Target, a bacterial phosphoglycolate phosphatase from Bacillota: MKYNTYIFDLDGTLLDTLQDLANAVNYAMRQMNYPERTIDEVRRFIGNGIRLLIKRASPQDISSEDYDKTLAIFTAYYLDHIADFTKPYDGIIDVIKTLKQNGCKVAVVSNKADEAAKKVVEDFFGNIFDLVIGKMDRFPSKPAPDSVLYVIESLGADKAKCVYSGDSEVDVQTAHNAGLPCVGVTWGNRDVSELIAAGAEYIAERPQEIIEKTK

Starting design, a 73-residue minibinder: MTSEELLEEARRLLARMREIKENGSDKVSEEEKRELVRRTAEIAAQYFEAIGLGDGSEPAKDLFKAFAKVLIR

Structure prediction before any mutation:
């Protein structure tokens, strides 16, 4: 095999959180008597924090007062419905198992707080990953390569045999800053054109292609 | 605080805000309402940051404004 160590982003790559965010957005839209947004619209709106998410989802001429109300409604709903529909992407667990069966190391690097990343991975994936690293004070966040380089060192991996998988420009930049190629995955939260423009060496349209394209 | 502790505290604070609104917000001092709103905004902002939904600016400030509209006005 060309690679023996696979490092993954979490949200948008392994774990699909979009439906819960969309439900909370649309609850707020209904409460404010605004048009609901499609799942694809919400996908385009996320990635820059909840303030901008609500601004983008709301009517363009929304007043400051109504924006504040909308944000409060979204926040209260989402905190009560944080993981109602959150799940691994279809096929992703099988890919990770196949990599392990082939003798590969698998790891997660996330900008989510380290304790939160570890908890979420345990809840949805159990102990299948060899290492899970979230945001720590000792490392700058992605796109800085520091956490990825730490994973490579901790696993005793040969960098030339490592590949990174992610769903965004930040992931491609993280991989390249670490000296790794990137598999850009299209099922996440960015358009394939953004992954190509960022310079992803591989494009995967289904989880199985992470393995197929990196043979 | 862990993300689980932040979430549980945020839920508790939001429940308290709903209780005050339902039972008459004039029965609680303005100082107590402002402190509740401030704490709720801080905890919710810390939670969003912990789960990767923070925006790197002053999200507690915006959430404070949002929750103040619910409880103080």

The site centred on a target helix that offered nonpolar surface from L71 to L79, flanked by the acidic D68 and D80. From here on, target residues are labelled as such, and all others belong to the binder.

From the binder's first helix, L7 and L14 lay against target L79, R11 paired with target D80, and S3 and E4 engaged target E115 and K119. The second helix set F48 among target I50, T75, Y78 and L79, and ended in backbone hydrogen bonds to target K112 and A113. In the following loop, L53 also met target I50 and Y78, while the third helix ran along target residues E65 to T75.

All structures and outcomes here were computed, so each change in binding is a prediction rather than a measurement. Each variant was compared with its parent, the best design up to that point.

## Variant 1

A10G, Q46E and E49D together made the modelled interaction much weaker. In the parent, E49 formed a salt bridge with target K135, A10 grazed target L79, and Q46 had no lasting contact. The shorter aspartate may have fallen short of the lysine, but the variant could not be placed reliably on the target, so the cause stayed open. The starting design remained the parent.

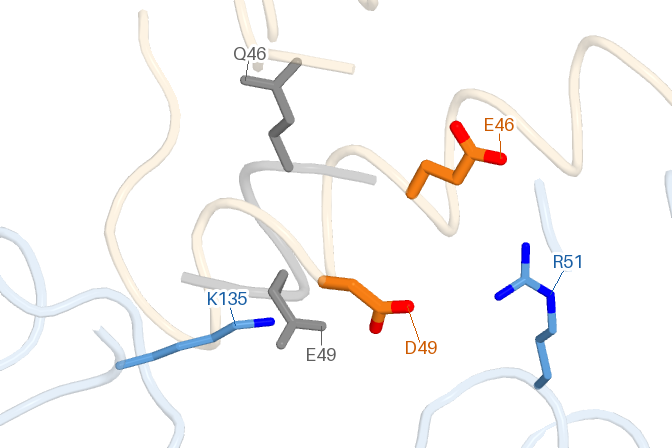
E49D and Q46E with target R51 and K135, showing old side chains in gray, new ones in orange and target residues in blue. In every panel, a dashed line is a polar contact in that particular model; only those that persist from model to model count as bonds in the text.

## Variant 2

E8A, A44L and F67M together made the modelled interaction stronger. Where A44 had only brushed target T75 and L79, the larger leucine rested against target T75. M67 kept the phenylalanine's contact with target A72 but exchanged target T75 for target L71. Nearby, L63 gained target R51 and Y67, and F64 gained target L71, although some packing was lost elsewhere. Position 8 stayed out of contact.

Leucine and the flexible methionine may have shared this surface more comfortably, but neither was tested alone. This variant became the parent.

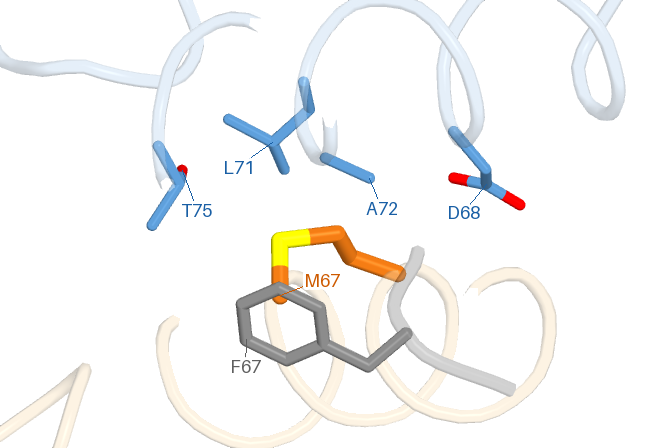
F67M with target D68, L71, A72 and T75.

## Variant 3

The predicted effect of S3N, L53I, S57Q and A66Y was strongly negative. S3 had hydrogen-bonded to target E115, while L53 had nestled against target L21, I50 and Y78 and bonded to the backbone of target I50. S57 and A66 had made little contact. Isoleucine branches closer to the backbone and may have fitted the loop poorly, though no dependable complex emerged to show this. The parent was kept.

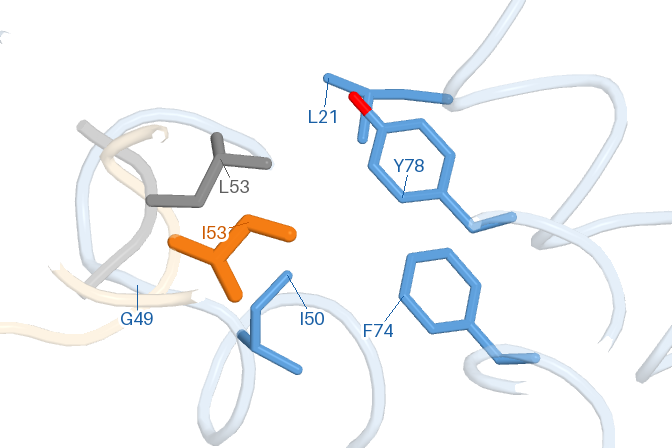
L53I, overlaid on the parent's pose, with target L21, I50 and Y78.

## Variant 4

With A10G, E49D and A66S, the modelled interaction became much weaker. The binder settled in a different pose, with the acid at position 49 paired to target R51 instead of target K135. The faint contacts of A10 with target L79 and A66 with target D68 disappeared. The new salt bridge could have been either a cause or a consequence of the shift, and none of the mutations was retained.

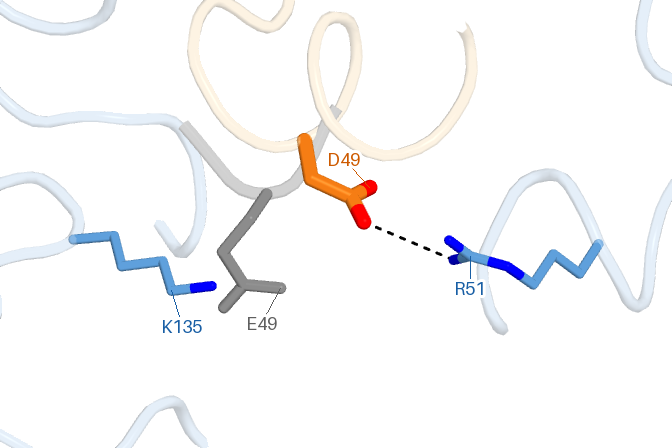
E49D with target R51 and K135.

## Variant 5

R11H, L53Q, L63K and A66K had a large negative predicted effect, and the variant was dropped. No reliable pose was found. L53 had covered target L21, I50 and Y78, and L63 had lain against target R51, Y67 and L71, so polar replacements plausibly paid a price for shedding water there. Histidine may also have been too short to preserve R11's hydrogen bond to the backbone of target L79.

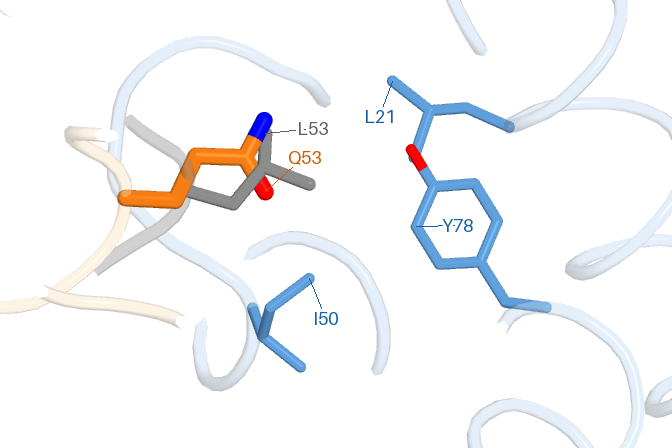
L53Q, overlaid on the parent's pose, with target L21, I50 and Y78.

## Variant 6

Combining R11K, K21A, E49D and M67F weakened the modelled interaction greatly. The polar contacts looked sound: K11 kept the bond to the backbone of target L79 and paired with target D80, while D49 still reached target K135. Position 21 made no contact. F67 shifted from target L71 back to target T75, and the packing that L63 and F64 had gained in variant 2 vanished. This suggested, without proving, that methionine seated the third helix better. The parent stood.

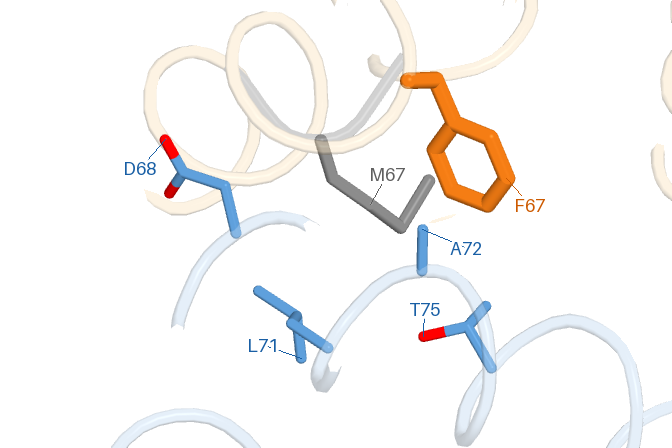
M67F with target D68, L71, A72 and T75.

## Variant 7

For A10Y, G54T, M67W and V70E, the predicted effect was sharply negative. A10 and G54 had skimmed target L79 and G49, and M67 had fitted against target L71 and A72, so larger side chains risked crowding. V70E also put an acid where valine had touched target D68 and K69, possibly repelling the aspartate. Without a trustworthy pose these remained conjectures, and the variant was set aside.

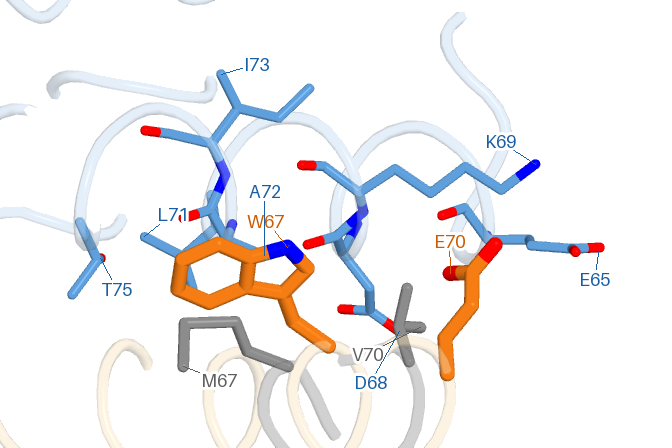
M67W and V70E, overlaid on the parent's pose, with target D68, K69, L71 and A72.

## Variant 8

The modelled interaction was far weaker after S3N, G54M and M67I. N3 touched target A116 but lost serine's hydrogen bonds to target E115. I67 preserved contact with target L71 and A72, yet L7, L63 and F64 each lost packing. New contacts, including M54 with target I50 and an E58 salt bridge to target R51, apparently did not compensate. The parent was unchanged.

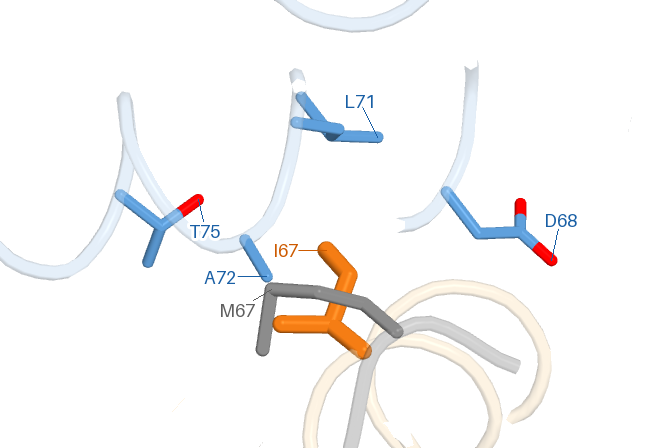
M67I with target D68, L71, A72 and T75.

## Variant 9

A50Q, I51E, G52W and M67H produced a strongly negative predicted effect. The binder moved to another pose, in which W52 spread across target K112, A116, K119, V120 and F124. Positions 50 and 51 lost their backbone hydrogen bonds to target A113 and K112, and H67 merely grazed target A76. Broad tryptophan packing seemed a poor exchange for the original arrangement, and the variant went no further.

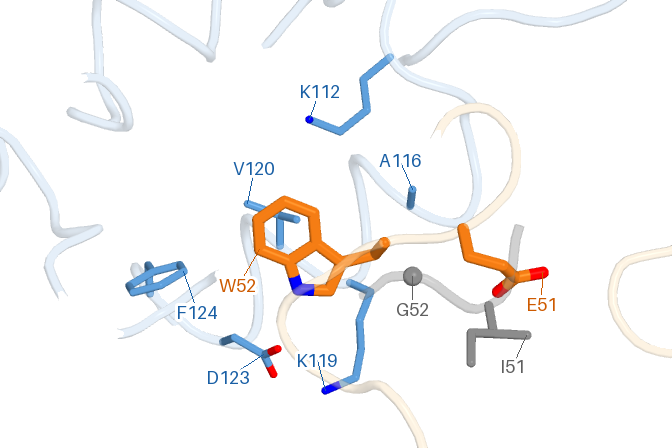
G52W and I51E, with the parent overlaid on the new pose, beside target K112, A116, K119, V120 and F124.

## Variant 10

R11K, E42S, L44A and M67F left the modelled interaction much weaker. K11 lost the hydrogen bond to the backbone of target L79, A44 scarcely reached target T75, and position 42 stayed out of contact. As in variant 6, the return of F67 coincided with lost packing by L63 and F64. Gains elsewhere, including an R18 salt bridge to target D80, appeared insufficient, and the parent was retained.

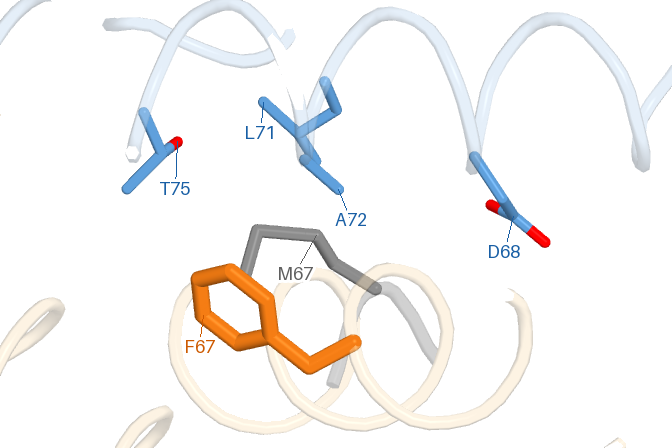
M67F with target D68, L71, A72 and T75.

## Variant 11

The predicted effect of A10G, E22R, E49D and A60S was positive. The mutated residues' contacts did not explain it: G10 still only brushed target L79, D49 lost the salt bridge to target K135, and positions 22 and 60 had no steady partner.

Elsewhere, the first helix engaged more fully, with R11 lying against target L79, L14 against target A76, and R18 pairing with target D80. That may have outweighed packing lost by L44, L53 and L63. A10G and E49D had both appeared in variants 1 and 4, so their effect seemed to depend on the accompanying mutations. This variant became the parent.

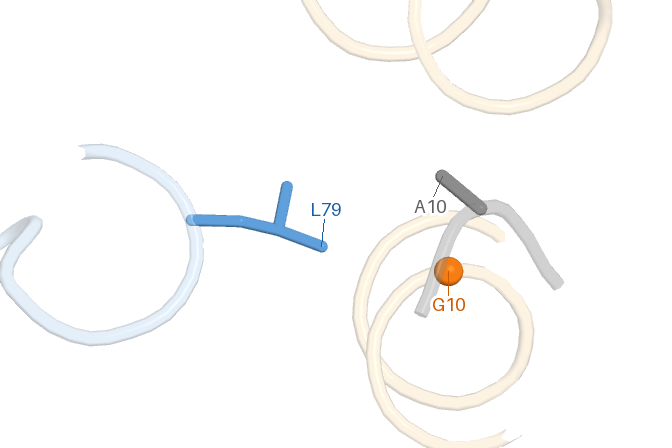
A10G with target L79.

## Variant 12

S3Y, L14E, K21L and M67F made the modelled interaction far weaker, and the parent stayed in place. No credible complex was obtained. L14E put a charge where leucine had covered target A76 and L79, close to the acidic target D80. S3Y removed the small hydroxyl side chain that had bonded to target E115, and M67F added rigid bulk at target A72. Any of these could have contributed.

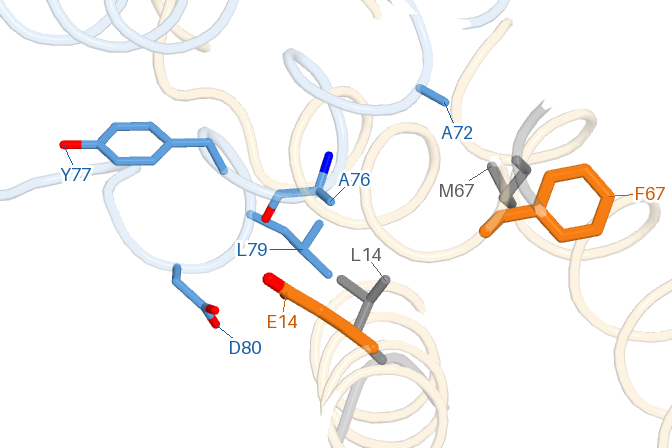
M67F and L14E, overlaid on the parent's pose, with target A72, A76, L79 and D80.

## Variant 13

A large negative predicted effect followed F48H, A66K and L71E. In the parent, F48 sat among target I50, T75 and Y78, A66 met target D68 and K69, and the binder's L71 covered target A76. Each mutation made a packing residue polar or charged, which probably made it harder to bury. The variant had no well-defined pose and was discarded.

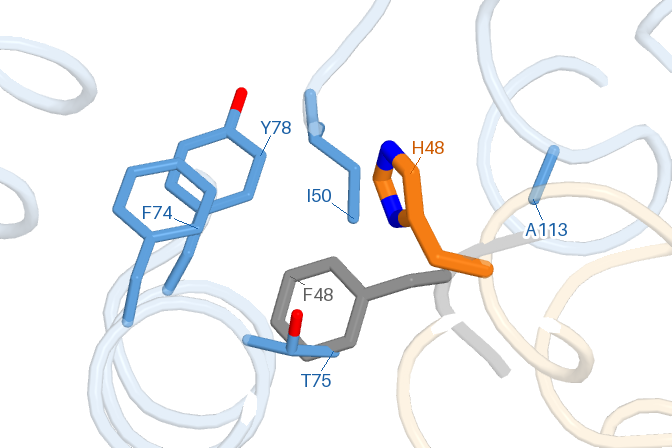
F48H with target I50, F74, T75, Y78 and A113.

## Variant 14

With E4F, L7Y and G52A, the modelled interaction weakened greatly. E4F removed the charge that had paired with target K119, and L7Y enlarged a side chain already fitted against target L79 and I82. G52, just touching target K112, may have allowed a turn that alanine adopts less easily. The binder's placement was too uncertain to separate these possibilities, and the parent was kept.

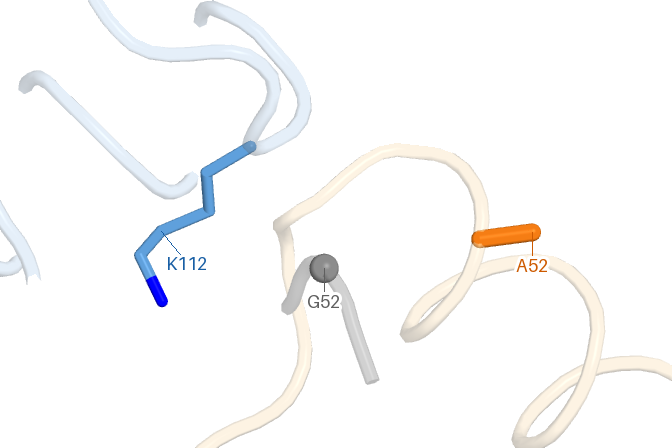
G52A, overlaid on the parent's pose, with target K112.

## Variant 15

E4D, F48I and I51L were strongly negative in their predicted effect, and none was carried forward. Each preserved charge or hydrophobicity, yet no reliable pose remained. Aspartate offered less reach toward target K119, isoleucine lacked the ring that had met target I50, T75 and Y78, and L51 may have disturbed the backbone bond to target K112. Length and shape appeared to matter as well as chemical class.

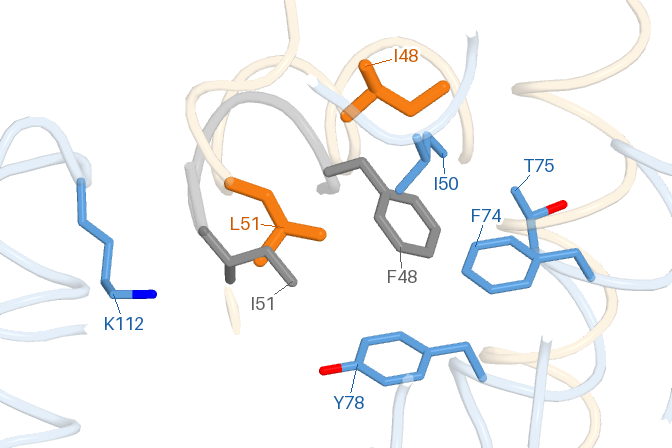
I51L and F48I, overlaid on the parent's pose, with target I50, T75, Y78 and K112.

## Variant 16

The modelled interaction became much weaker with G10I, L63F, M67F and L71F. The new rings all found partners: F63 met target L71 instead of target D68, F67 touched target A72 and T75, and F71 stayed on target A76. However, I10 still only grazed target L79, L7 and R11 lost their packing against it, and R11 lost its salt bridge to target D80. The added bulk may have eased the first helix away. The parent stood.

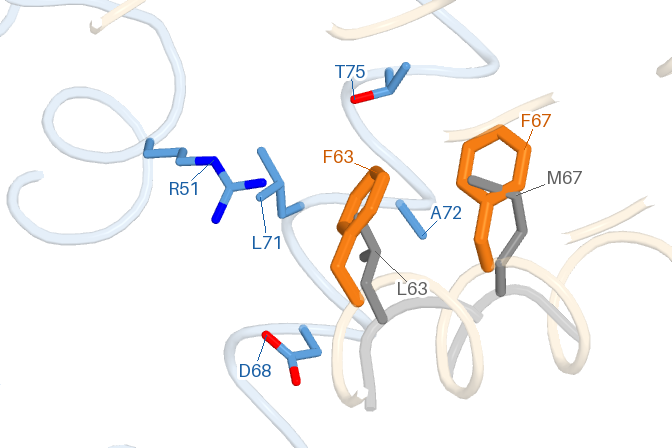
L63F and M67F with target D68, L71, A72 and T75.

## Variant 17

For S3Y, R11K and E30P, the predicted effect was large and negative. S3 had bonded to target E115, and R11 had engaged both target L79 and D80, a role well suited to arginine's broad charged group. E30 had no steady contact, but proline could have disrupted the second helix. No dependable complex was available to distinguish these explanations, and the variant was dropped.

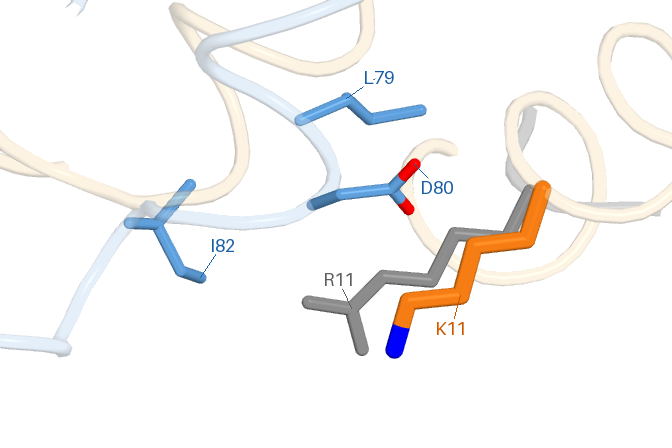
R11K, overlaid on the parent's pose, with target L79, D80 and I82.

## Variant 18

R11I, G52Q, L53M and L63Y gave a far weaker modelled interaction, leaving the parent unchanged. An isoleucine side chain could supply neither R11's hydrogen bond to target L79 nor its salt bridge to target D80. The loop mutations may have upset the fit against target I50 and Y78, while tyrosine added bulk near target D68. The pose was too uncertain to confirm any of this.

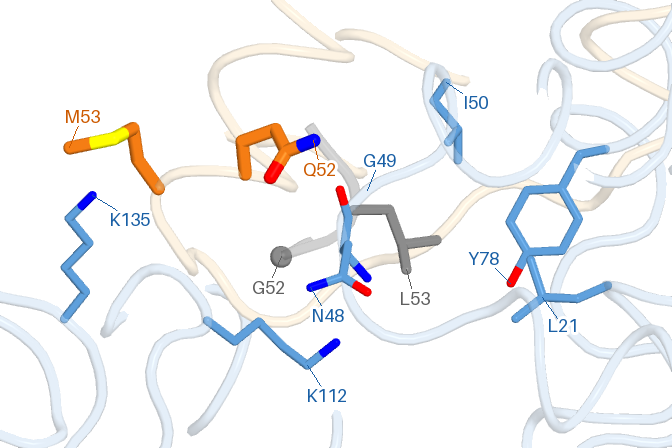
L53M and G52Q, overlaid on the parent's pose, with target I50, Y78 and K112.

## The resulting design

Variant 11 was the best overall, with a modelled interaction far stronger than that of the starting design. It carried E8A, A44L and F67M from variant 2, together with A10G, E22R, E49D and A60S.

Its sequence: MTSEELLAEGRRLLARMREIKRNGSDKVSEEEKRELVRRTAEILAQYFDAIGLGDGSEPSKDLFKAMAKVLIR

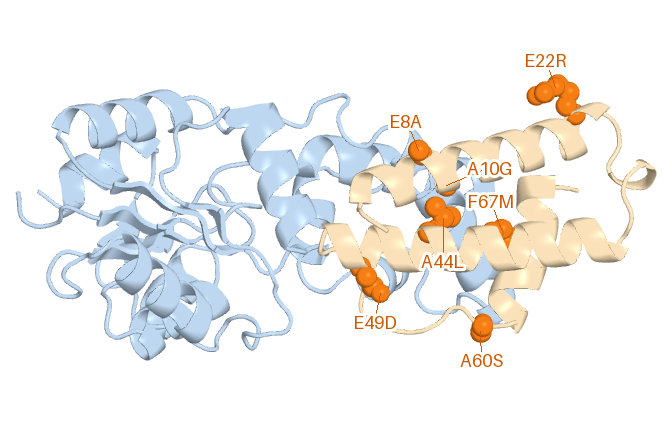
The whole final complex, with the target in pale blue, the binder in pale orange and side chains that differ from the start as orange spheres.

## What the target asked of a binder

Because mutations always came in groups, preferences at single positions were inferred. The predictions favored nonpolar cover for target I50, A76, Y78 and L79: an aromatic ring at 48, leucines at 7, 14, 44 and 53, and Y47 alongside. Around this core they favored a small hydrogen-bonding residue at 3 for target E115, glutamate at 4 for target K119, and arginines at 11 and 18 for target D80. The best design also preserved backbone hydrogen bonds from positions 50, 51 and 53, the glycines at 52 and 54, and the pairing of D55 with target R51.

On the third helix, the predictions favored moderate nonpolar side chains, with leucine at 63 and flexible methionine at 67. The salt bridge from position 49 to target K135 was dispensable. The predictions disfavored combinations that put charge on packing positions, crowded the third helix with aromatic rings, altered the loop at 52 to 54, or replaced S3 or R11, even when new contacts appeared in return.